Mutating an antibody Fv against an Spx/MgsR family regulator

The target is an Spx/MgsR family transcriptional regulator from Alkalimonas.

Target sequence: MITLYGIPNCDTIKKARRWLEQQQEPYQFIDYREQPLGKEQLQAAIEELGYDKVLNNRSTTYRQLPATDKDKLNSSKALQLLLQHPTLIKRPLLHCSLGYRVGFSEASYQQLLEQLA

Starting Fv, numbered sequentially along each chain: VH: EVQLVESGGGLVQPGGSLRLSCAASGFTFSSYDMNWVRQAPGKGLEWVGEILSKIEGYTTHYAESVKGRFTISRDDSKNSLYLQMNSLKTEDTAVYYCARDLYASDDSDGEVNPEDPWGQGTTVTVSS VL: DIVMTQTPLSLSVTPGQPASISCKSSQSLLDIFGTTWLNWVLQKPGQSPQRLIYEASKRASGVPDRFSGSGSGTDFTLKISRVEAEDVGVYYCMQDKPYWTFGQGTKLEIK

Predicted starting complex, target first:
């Protein structure tokens, strides 16, 4: 079972969902503004991928955070920031039996589907 | 064919008001933070302010020189960005550009969009 | 506020020769992810601005490879390996770490 987390009106989410539907791959989509990711789920993603993969530093919200929130960032501080600002989570966040992934490219999703088969 | 087109510039007296518009096309407008930048005659570029994308909460920020006098808004259903300018001063005389942020709020892992859309500018003249 | 200071403010170059423009920021533009939030923008005569370089060293699409950006932290350089007539205009450095702040501009002219 593939689960995608994100915001439904985002271009990258639309691309990922369209691609999976074209592959006829079943998946569940969760809007994390309506069903927020839990602390344990987000912590697991950070532990597997690293906070530098999960947190979107290109976000204007991130760049405008006070330096004290960003100084000496680590997994614990990143978890707190992502819980406070879910829009900083890179989209889509994918979870399946093989673990977590962030972002979308056709190549990465094709490789994932081959590994699931 | 990413495009931004400003309109609404003109001549106005000090203390007056003017509303600028920026029409966007060729990209998902609601996914991007938007900026206003101005250029006084013979001078360099000066950031005026921004309005963040829908996902980022539509938050606005302003340069100190315009804070309290200018208001930035957007209407995503019309792909339009606006700048309401009140209590205009002669030093507000400039060409006003709208500019899109380089990064989509929903494209955290993609390549930067190679197009760097700025509008053609609209001229505001504040003169007695 | 982050202040951006450019040198020189004016540059006159023979076609085919290299050019170099310096920019200094009052605060580091490097974040802990290794991203440097520095851009170079060109405004050709009578035209709108266009971004040449983002994240200090990455060329925007369609920008010739004779343009290169370097630096991190507070000191940055834009180099043009071989100036062409179409390169005339005003070059601005711009930070986008928080908000946008421009340098004063460097006018490039052909001798």
């Amino acid at each position: 079972m593939i689960t995608l987390y994100g915001i439904p009106n985002c271009d990258t989410i639309k691309k990922a969902r369209r691609w999976l539907e074209q592959q006829q791959e079943p998946y569940q989509f969760i809007d994390y503004r309506e069903q927020p990711l839990g602390k344990e789920q987000l912590q697991a993603a950070i532990e597997e991928l690293g906070y530098d993969k999960v947190l979107n530093n290109r976000s204007t919200t991130y760049r405008q955070l006070p330096a004290t929130d960003k100084d000496k960032l680590n997994s614990s501080k990143a978890l707190q920031l992502l819980l406070q600002h879910p829009t900083l989570i890179k989209r889509p966040l994918l979870h399946c039996s093989l673990g977590y992934r962030v972002g979308f490219s056709e190549a990465s999703y094709q490789q994932l589907l081959e590994q699931l088969a | 064919e990413v495009q931004l087109v400003e309109s609404g510039g003109g001549l106005v007296q000090p203390g007056g008001s003017l509303r600028l518009s920026c029409a966007a096309s060729g990209f998902t407008f609601s996914s991007y933070d938007m900026n206003w930048v101005r250029q006084a005659p013979g001078k360099g570029l000066e950031w005026v302010g921004e309005i963040l994308s829908k996902i980022e909460g539509y938050t606005t920020h302003y340069a100190e020189s315009v804070k309290g006098r200018f208001t930035i808004s957007r209407d995503d259903s019309k792909n339009s960005l606006y700048l309401q300018m009140n209590s205009l001063k002669t030093e507000d005389t400039a060409v006003y550009y709208c500019a899109r942020d380089l990064y989509a709020s929903d494209d955290s892992d993609g390549e930067v969009n190679p197009e760097d859309p700025w509008g053609q500018g609209t001229t505001v003249t504040v003169s007695s | 506020d982050i202040v951006m200071t450019q040198t020189p403010l004016s540059l006159s170059v023979t076609p085919g020769q290299p050019a170099s423009i310096s920019c200094k920021s009052s605060q580091s533009l490097l974040d802990i992810f290794g991203t440097t939030w520095l851009n170079w923008v060109l405004q050709k005569p009578g035209q709108s601005p266009q971004r040449l370089i983002y994240e200090a060293s990455k060329r925007a699409s369609g920008v010739p490879d004779r343009f290169s950006g370097s630096g991190s932290g507070t000191d940055f350089t834009l180099k043009i390996s071989r100036v062409e007539a179409e390169d005339v205009g005003v070059y601005y450095c711009m930070q986008d770490k928080p908000y946008w702040t421009f340098g004063q501009g460097t006018k490039l002219e052909i001798k």

All structures and outcomes here are computed rather than measured, reflecting how a structure prediction model rates each variant's interface.

Candidate 1. Heavy-chain L52R+K54G+E56D replaces a leucine resting on target T60, a lysine grazing target N9, and a glutamate hydrogen-bonded to target S59 and T61. The candidate scores below the starting design, which remains the parent sequence. R52 forms hydrogen bonds to target T61 and Q64, D56 keeps only the T61 bond, and G54 has no steady partner. These mixed changes do not explain the decline.

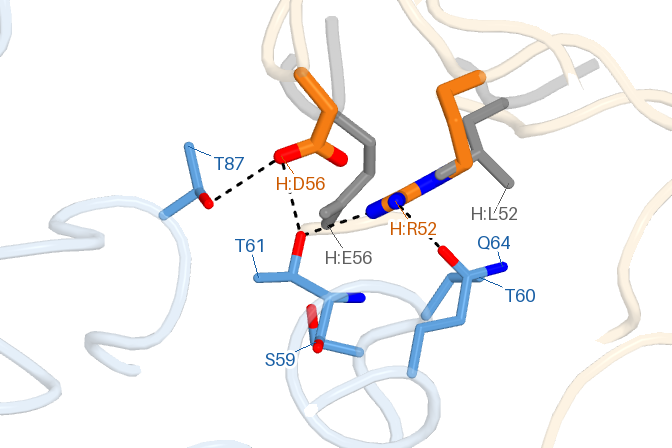
Heavy-chain L52R+E56D near target S59, T60, T61 and Q64, with old side chains gray, new ones orange and target residues blue. Here and below, any dashes link polar atoms that lie close in one sampled model; the description keeps to bonds found in a majority of the models.

Candidate 2. Heavy-chain I55L accompanies light-chain T35I+Y99F. I55 lies against target C10 and T87, T35 hydrogen-bonds to target N57, and Y99 touches target Q64. Predicted affinity decreases. L55 shifts to target I7, and F99 preserves the Q64 contact. I35 meets target N57 and R58 but has no hydroxyl for hydrogen bonding, which may contribute to the loss.

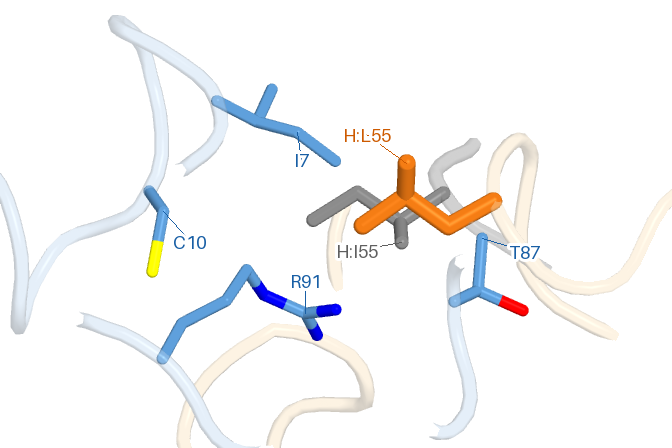
Heavy-chain I55L among target I7, C10 and T87.

Candidate 3. Light-chain F33T+D96W removes a ring nestled among target Y51, D52, L55, N57, Y62 and L73, and an aspartate salt-bridged to target R63. The calculation disfavors the pair. T33 reaches only N57, while W96 keeps a backbone hydrogen bond to R63 but cannot pair with its charge. Uncovering the largely hydrophobic patch is a plausible cost.

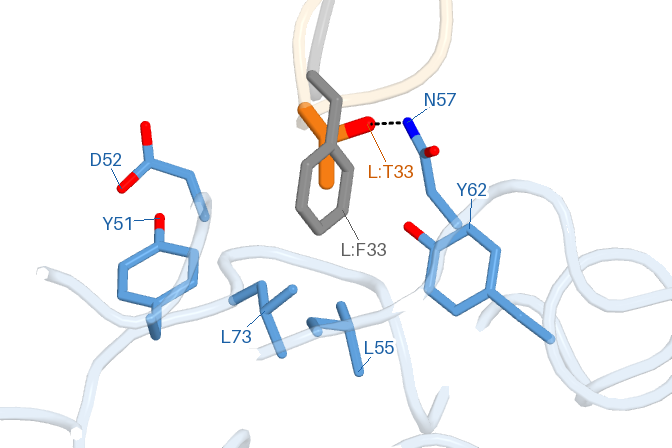
Light-chain F33T with target Y51, L55, N57, Y62 and L73.

Candidate 4. Light-chain D96E+Y99R alters the residues touching target R63 and Q64, respectively. It scores far below the parent sequence. The model cannot place the Fv reliably, so new contacts are unknown; an added positive charge near target R63 may be unfavorable.

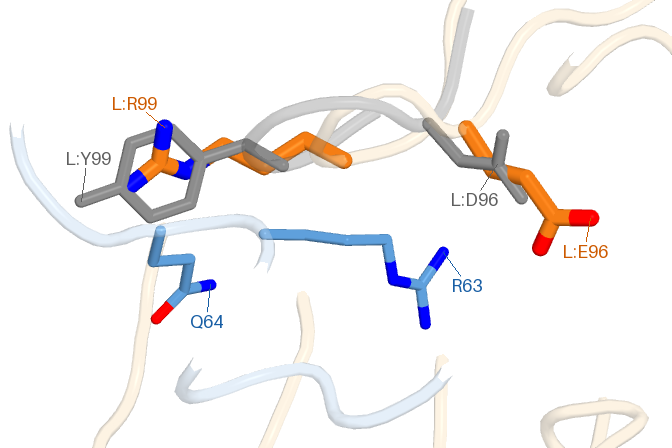
Light-chain D96E+Y99R with target R63 and Q64.

Candidate 5. Heavy-chain T28A+E50T removes hydrogen-bond partners of target D11 and Q64, while light-chain F33M replaces the ring in the hydrophobic patch. Predicted affinity is essentially unchanged, and the parent sequence stays. Both bonds disappear, but M33 still covers target D52, L55, N57 and L73, and light-chain D31 picks up target Y62. A long nonpolar side chain apparently does much of the ring's work.

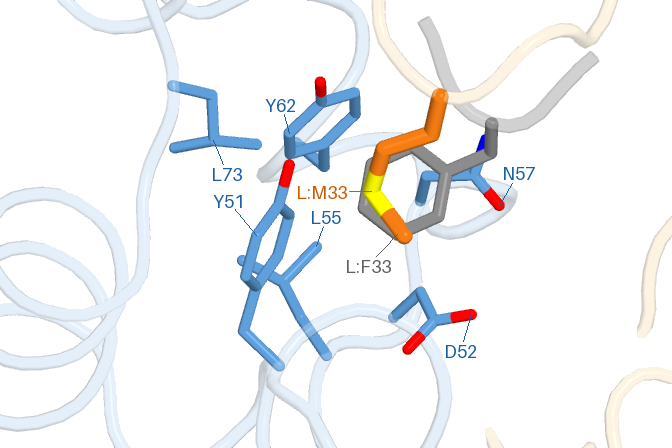
Light-chain F33M with target D52, L55, N57 and L73.

Candidate 6. Heavy-chain S31G+D106W joins light-chain I32S. S31 brushes target D11, and I32 touches target L73. D106 contacts target C10 and hydrogen-bonds to target D11 and T12, with its charge close to that of D11. This candidate is favored and becomes the parent sequence. W106 lies on target N9 and C10, G31 makes no steady contact, and S32 keeps L73 while hydrogen-bonding to the backbone of target K70. Relieved repulsion, aromatic packing and the new bond could each contribute.

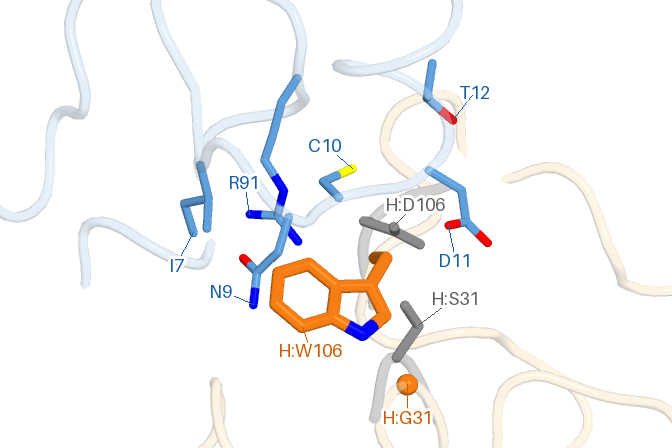
Heavy-chain S31G+D106W near target N9, C10, D11 and T12.

Candidate 7. Heavy-chain E56D+S108K is combined with light-chain Y99L. E56 hydrogen-bonds to target T61, S108 touches target K90 and bonds to the backbone of target R91, and Y99 rests on target Q64. Predicted affinity decreases sharply, and no dependable binding geometry emerges. A lysine beside two basic target residues may be repelled, although the other mutations could matter as much.

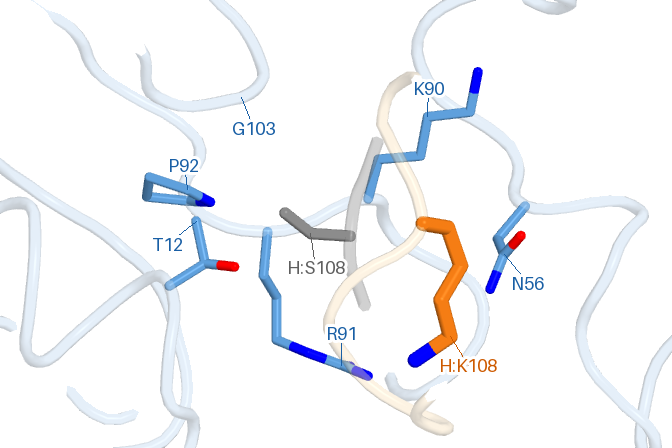
Heavy-chain S108K with target N56, K90 and R91.

Candidate 8. Heavy-chain L52P+Y103H+S108D changes residues contacting target T60, R58 and the K90–R91 pair, respectively. The result scores below the parent sequence. P52 and H103 keep their partners, while D108 trades the R91 backbone bond for one to target N56. Complementary charge near K90 seems insufficient to offset the other changes, perhaps including strain from the proline.

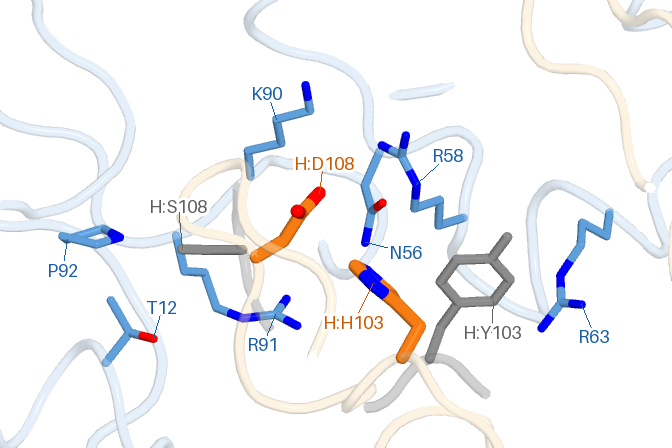
Heavy-chain Y103H+S108D near target N56, R58, K90 and R91.

Candidate 9. Heavy-chain Y103H+G110L comes with light-chain S32V. Y103 leans on target R58, which G110 only grazes, and S32 engages target K70 and L73. The calculation strongly disfavors this set. L110 now lies against R58, H103 loses steady contact, and V32 retains L73 without the K70 hydrogen bond. That missing bond, or crowding where glycine left room, may be responsible.

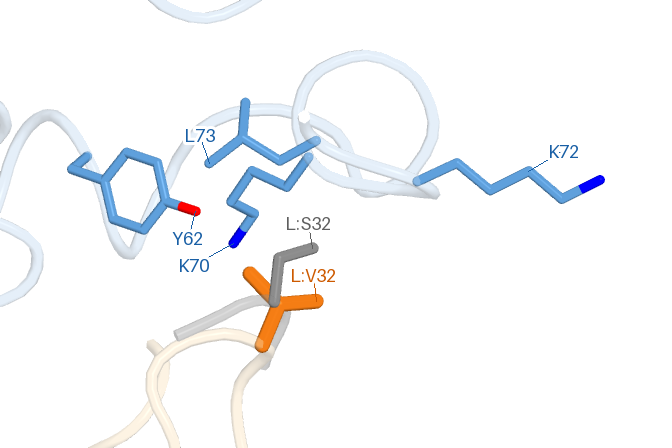
Light-chain S32V beside target K70 and L73.

Candidate 10. Heavy-chain S108E is paired with light-chain W37Q+Y99L. S108 contacts target K90 and R91, W37 spans target N57, R58 and R63, and Y99 meets target Q64. The candidate scores far below the parent sequence, with a complex too uncertain to interpret. Losing two aromatic rings is a possible cause, since their flat faces suit arginine and glutamine side chains.

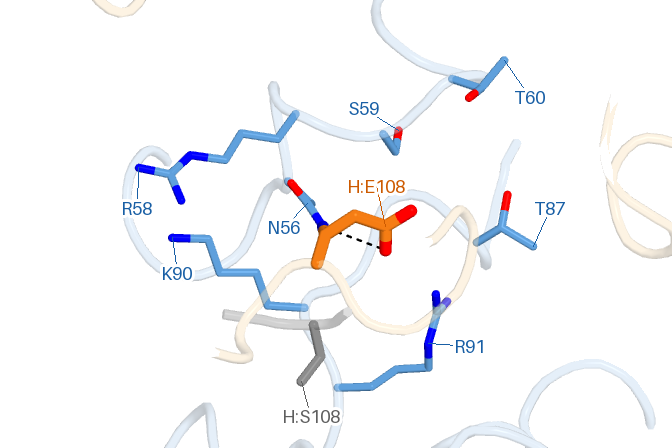
Heavy-chain S108E with target N56, R58, K90 and R91.

Candidate 11. Heavy-chain K54E reverses the charge of a residue with no steady partner, and light-chain W37F shrinks the ring against target N57, R58 and R63. Predicted affinity increases, and both mutations are carried forward. E54 forms a salt bridge with target R33, and F37 still touches R58 and R63, although light-chain D96 loses its bridge to R63. The new ion pair probably helps, but neither mutation is tested alone.

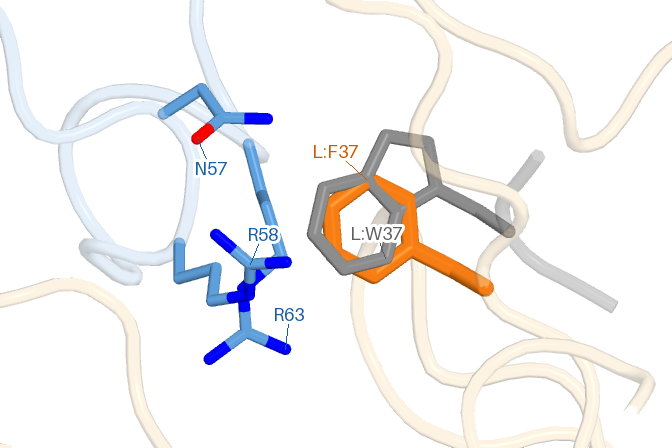
Light-chain W37F with target N57, R58 and R63.

Candidate 12. Heavy-chain E56T replaces the glutamate bonded to target S59 and T61, and light-chain K97Q a lysine at the edge of target R63. The candidate scores about level with the parent sequence and is not retained. T56 settles on target T60 and Q97 on R63, whose salt bridge with heavy-chain D101 gives way to bridges with heavy-chain D33 and E50. Neighboring acids appear able to substitute for one another.

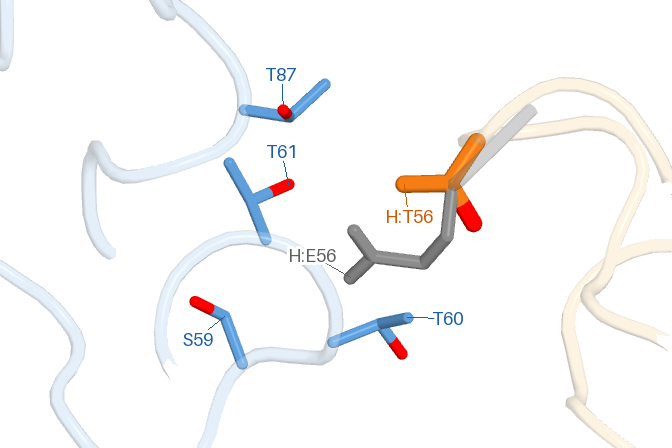
Heavy-chain E56T near target S59, T60 and T61.

Candidate 13. Heavy-chain D33L accompanies light-chain E55Y+K97Q. D33 hydrogen-bonds to target T60, E55 forms a salt bridge with target R58, and K97 skims target R63. A large decrease in predicted affinity follows. L33 scarcely reaches the target, Y55 offers R58 packing and a hydrogen bond but no charge, and heavy-chain E54 loses target R33. Q97 touches R63 as it does in candidate 12, so removing the two acids is the likelier cause.

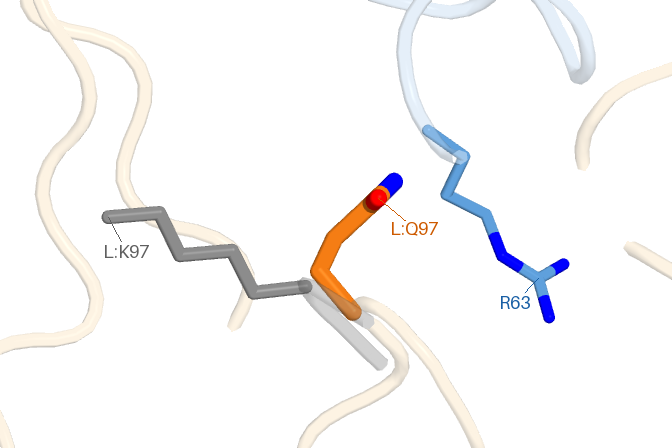
Light-chain K97Q beside target R63.

Candidate 14. Heavy-chain G31D+D107G+V112E changes two residues without steady contacts, along with D107, which hydrogen-bonds to target T12. It scores above the parent sequence and replaces it. Heavy-chain D31 bonds to the backbone of target D11 despite their like charges, G107 brushes target N56 and K90, and E112 has no steady partner. Heavy-chain S105 gains a backbone hydrogen bond to target N56. The added bonds may explain the gain, with glycine perhaps letting the loop settle.

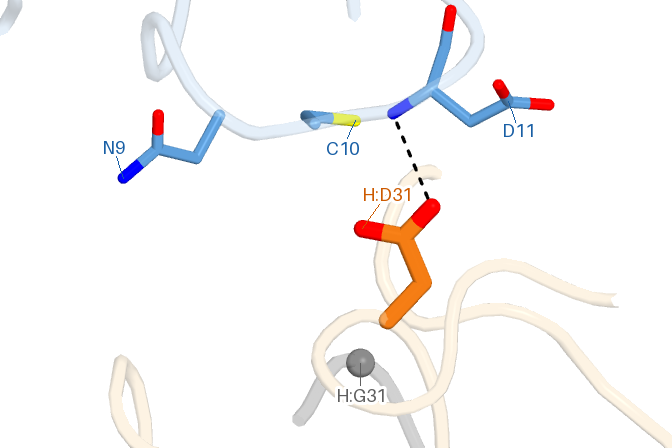
Heavy-chain G31D near target N9, C10 and D11.

Candidate 15. Heavy-chain D31K+E54Q and light-chain T35I replace the partners of target D11, R33 and N57, respectively. The combination is heavily disfavored by the calculation, which finds no reliable docking arrangement. Glutamine cannot form the salt bridge, nor isoleucine the side-chain hydrogen bond, and a positive charge near target D11 apparently does not compensate.

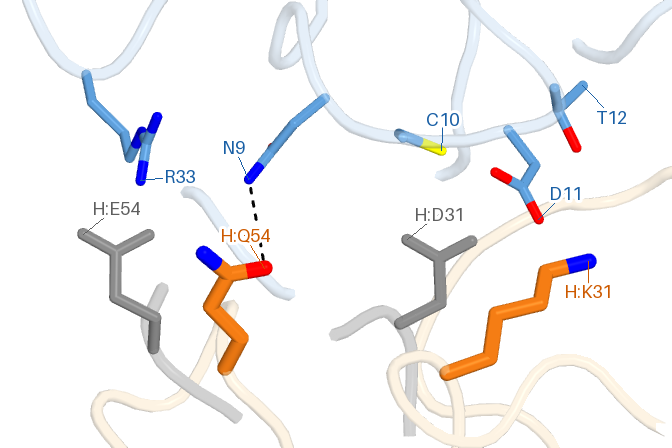
Heavy-chain D31K+E54Q with target D11 and R33.

Candidate 14 is the best design overall and scores far above the start. It carries heavy-chain S31D+K54E+D106W+D107G+V112E and light-chain I32S+W37F.

Final Fv: VH: EVQLVESGGGLVQPGGSLRLSCAASGFTFSDYDMNWVRQAPGKGLEWVGEILSEIEGYTTHYAESVKGRFTISRDDSKNSLYLQMNSLKTEDTAVYYCARDLYASWGSDGEENPEDPWGQGTTVTVSS VL: DIVMTQTPLSLSVTPGQPASISCKSSQSLLDSFGTTFLNWVLQKPGQSPQRLIYEASKRASGVPDRFSGSGSGTDFTLKISRVEAEDVGVYYCMQDKPYWTFGQGTKLEIK

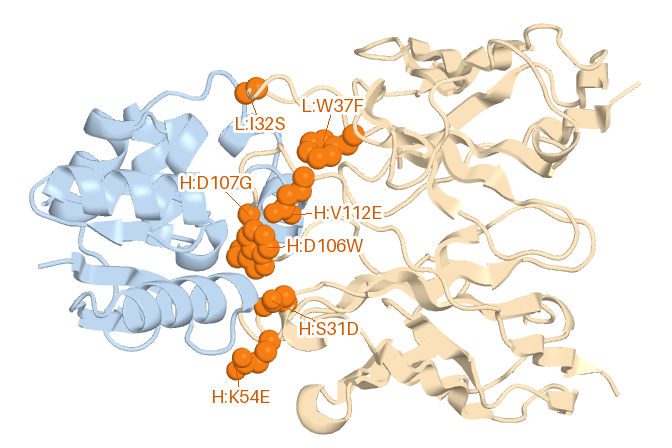
The final complex, with the target pale blue, the binder pale orange and side chains differing from the start as orange spheres.

The predictions favor a binder that meets this target's arginines with acids and aromatic rings. Heavy-chain E54 pairs with target R33, light-chain E55 with target R58, and heavy-chain D101 and light-chain D96 with target R63, while heavy-chain Y103 and light-chain F37 lie against the latter two arginines. They also favor a large nonpolar residue at light-chain 33, tryptophan at heavy-chain 106, and small hydrogen-bonding side chains at light-chain 32 and 35 and heavy-chain 31 and 33.

Candidates are disfavored when they remove the acids facing target R33 or R58, put a charge at heavy-chain 108 or bulk at heavy-chain 110, or replace heavy-chain Y103 or light-chain Y99. Because every candidate combines mutations, each of these preferences remains an inference.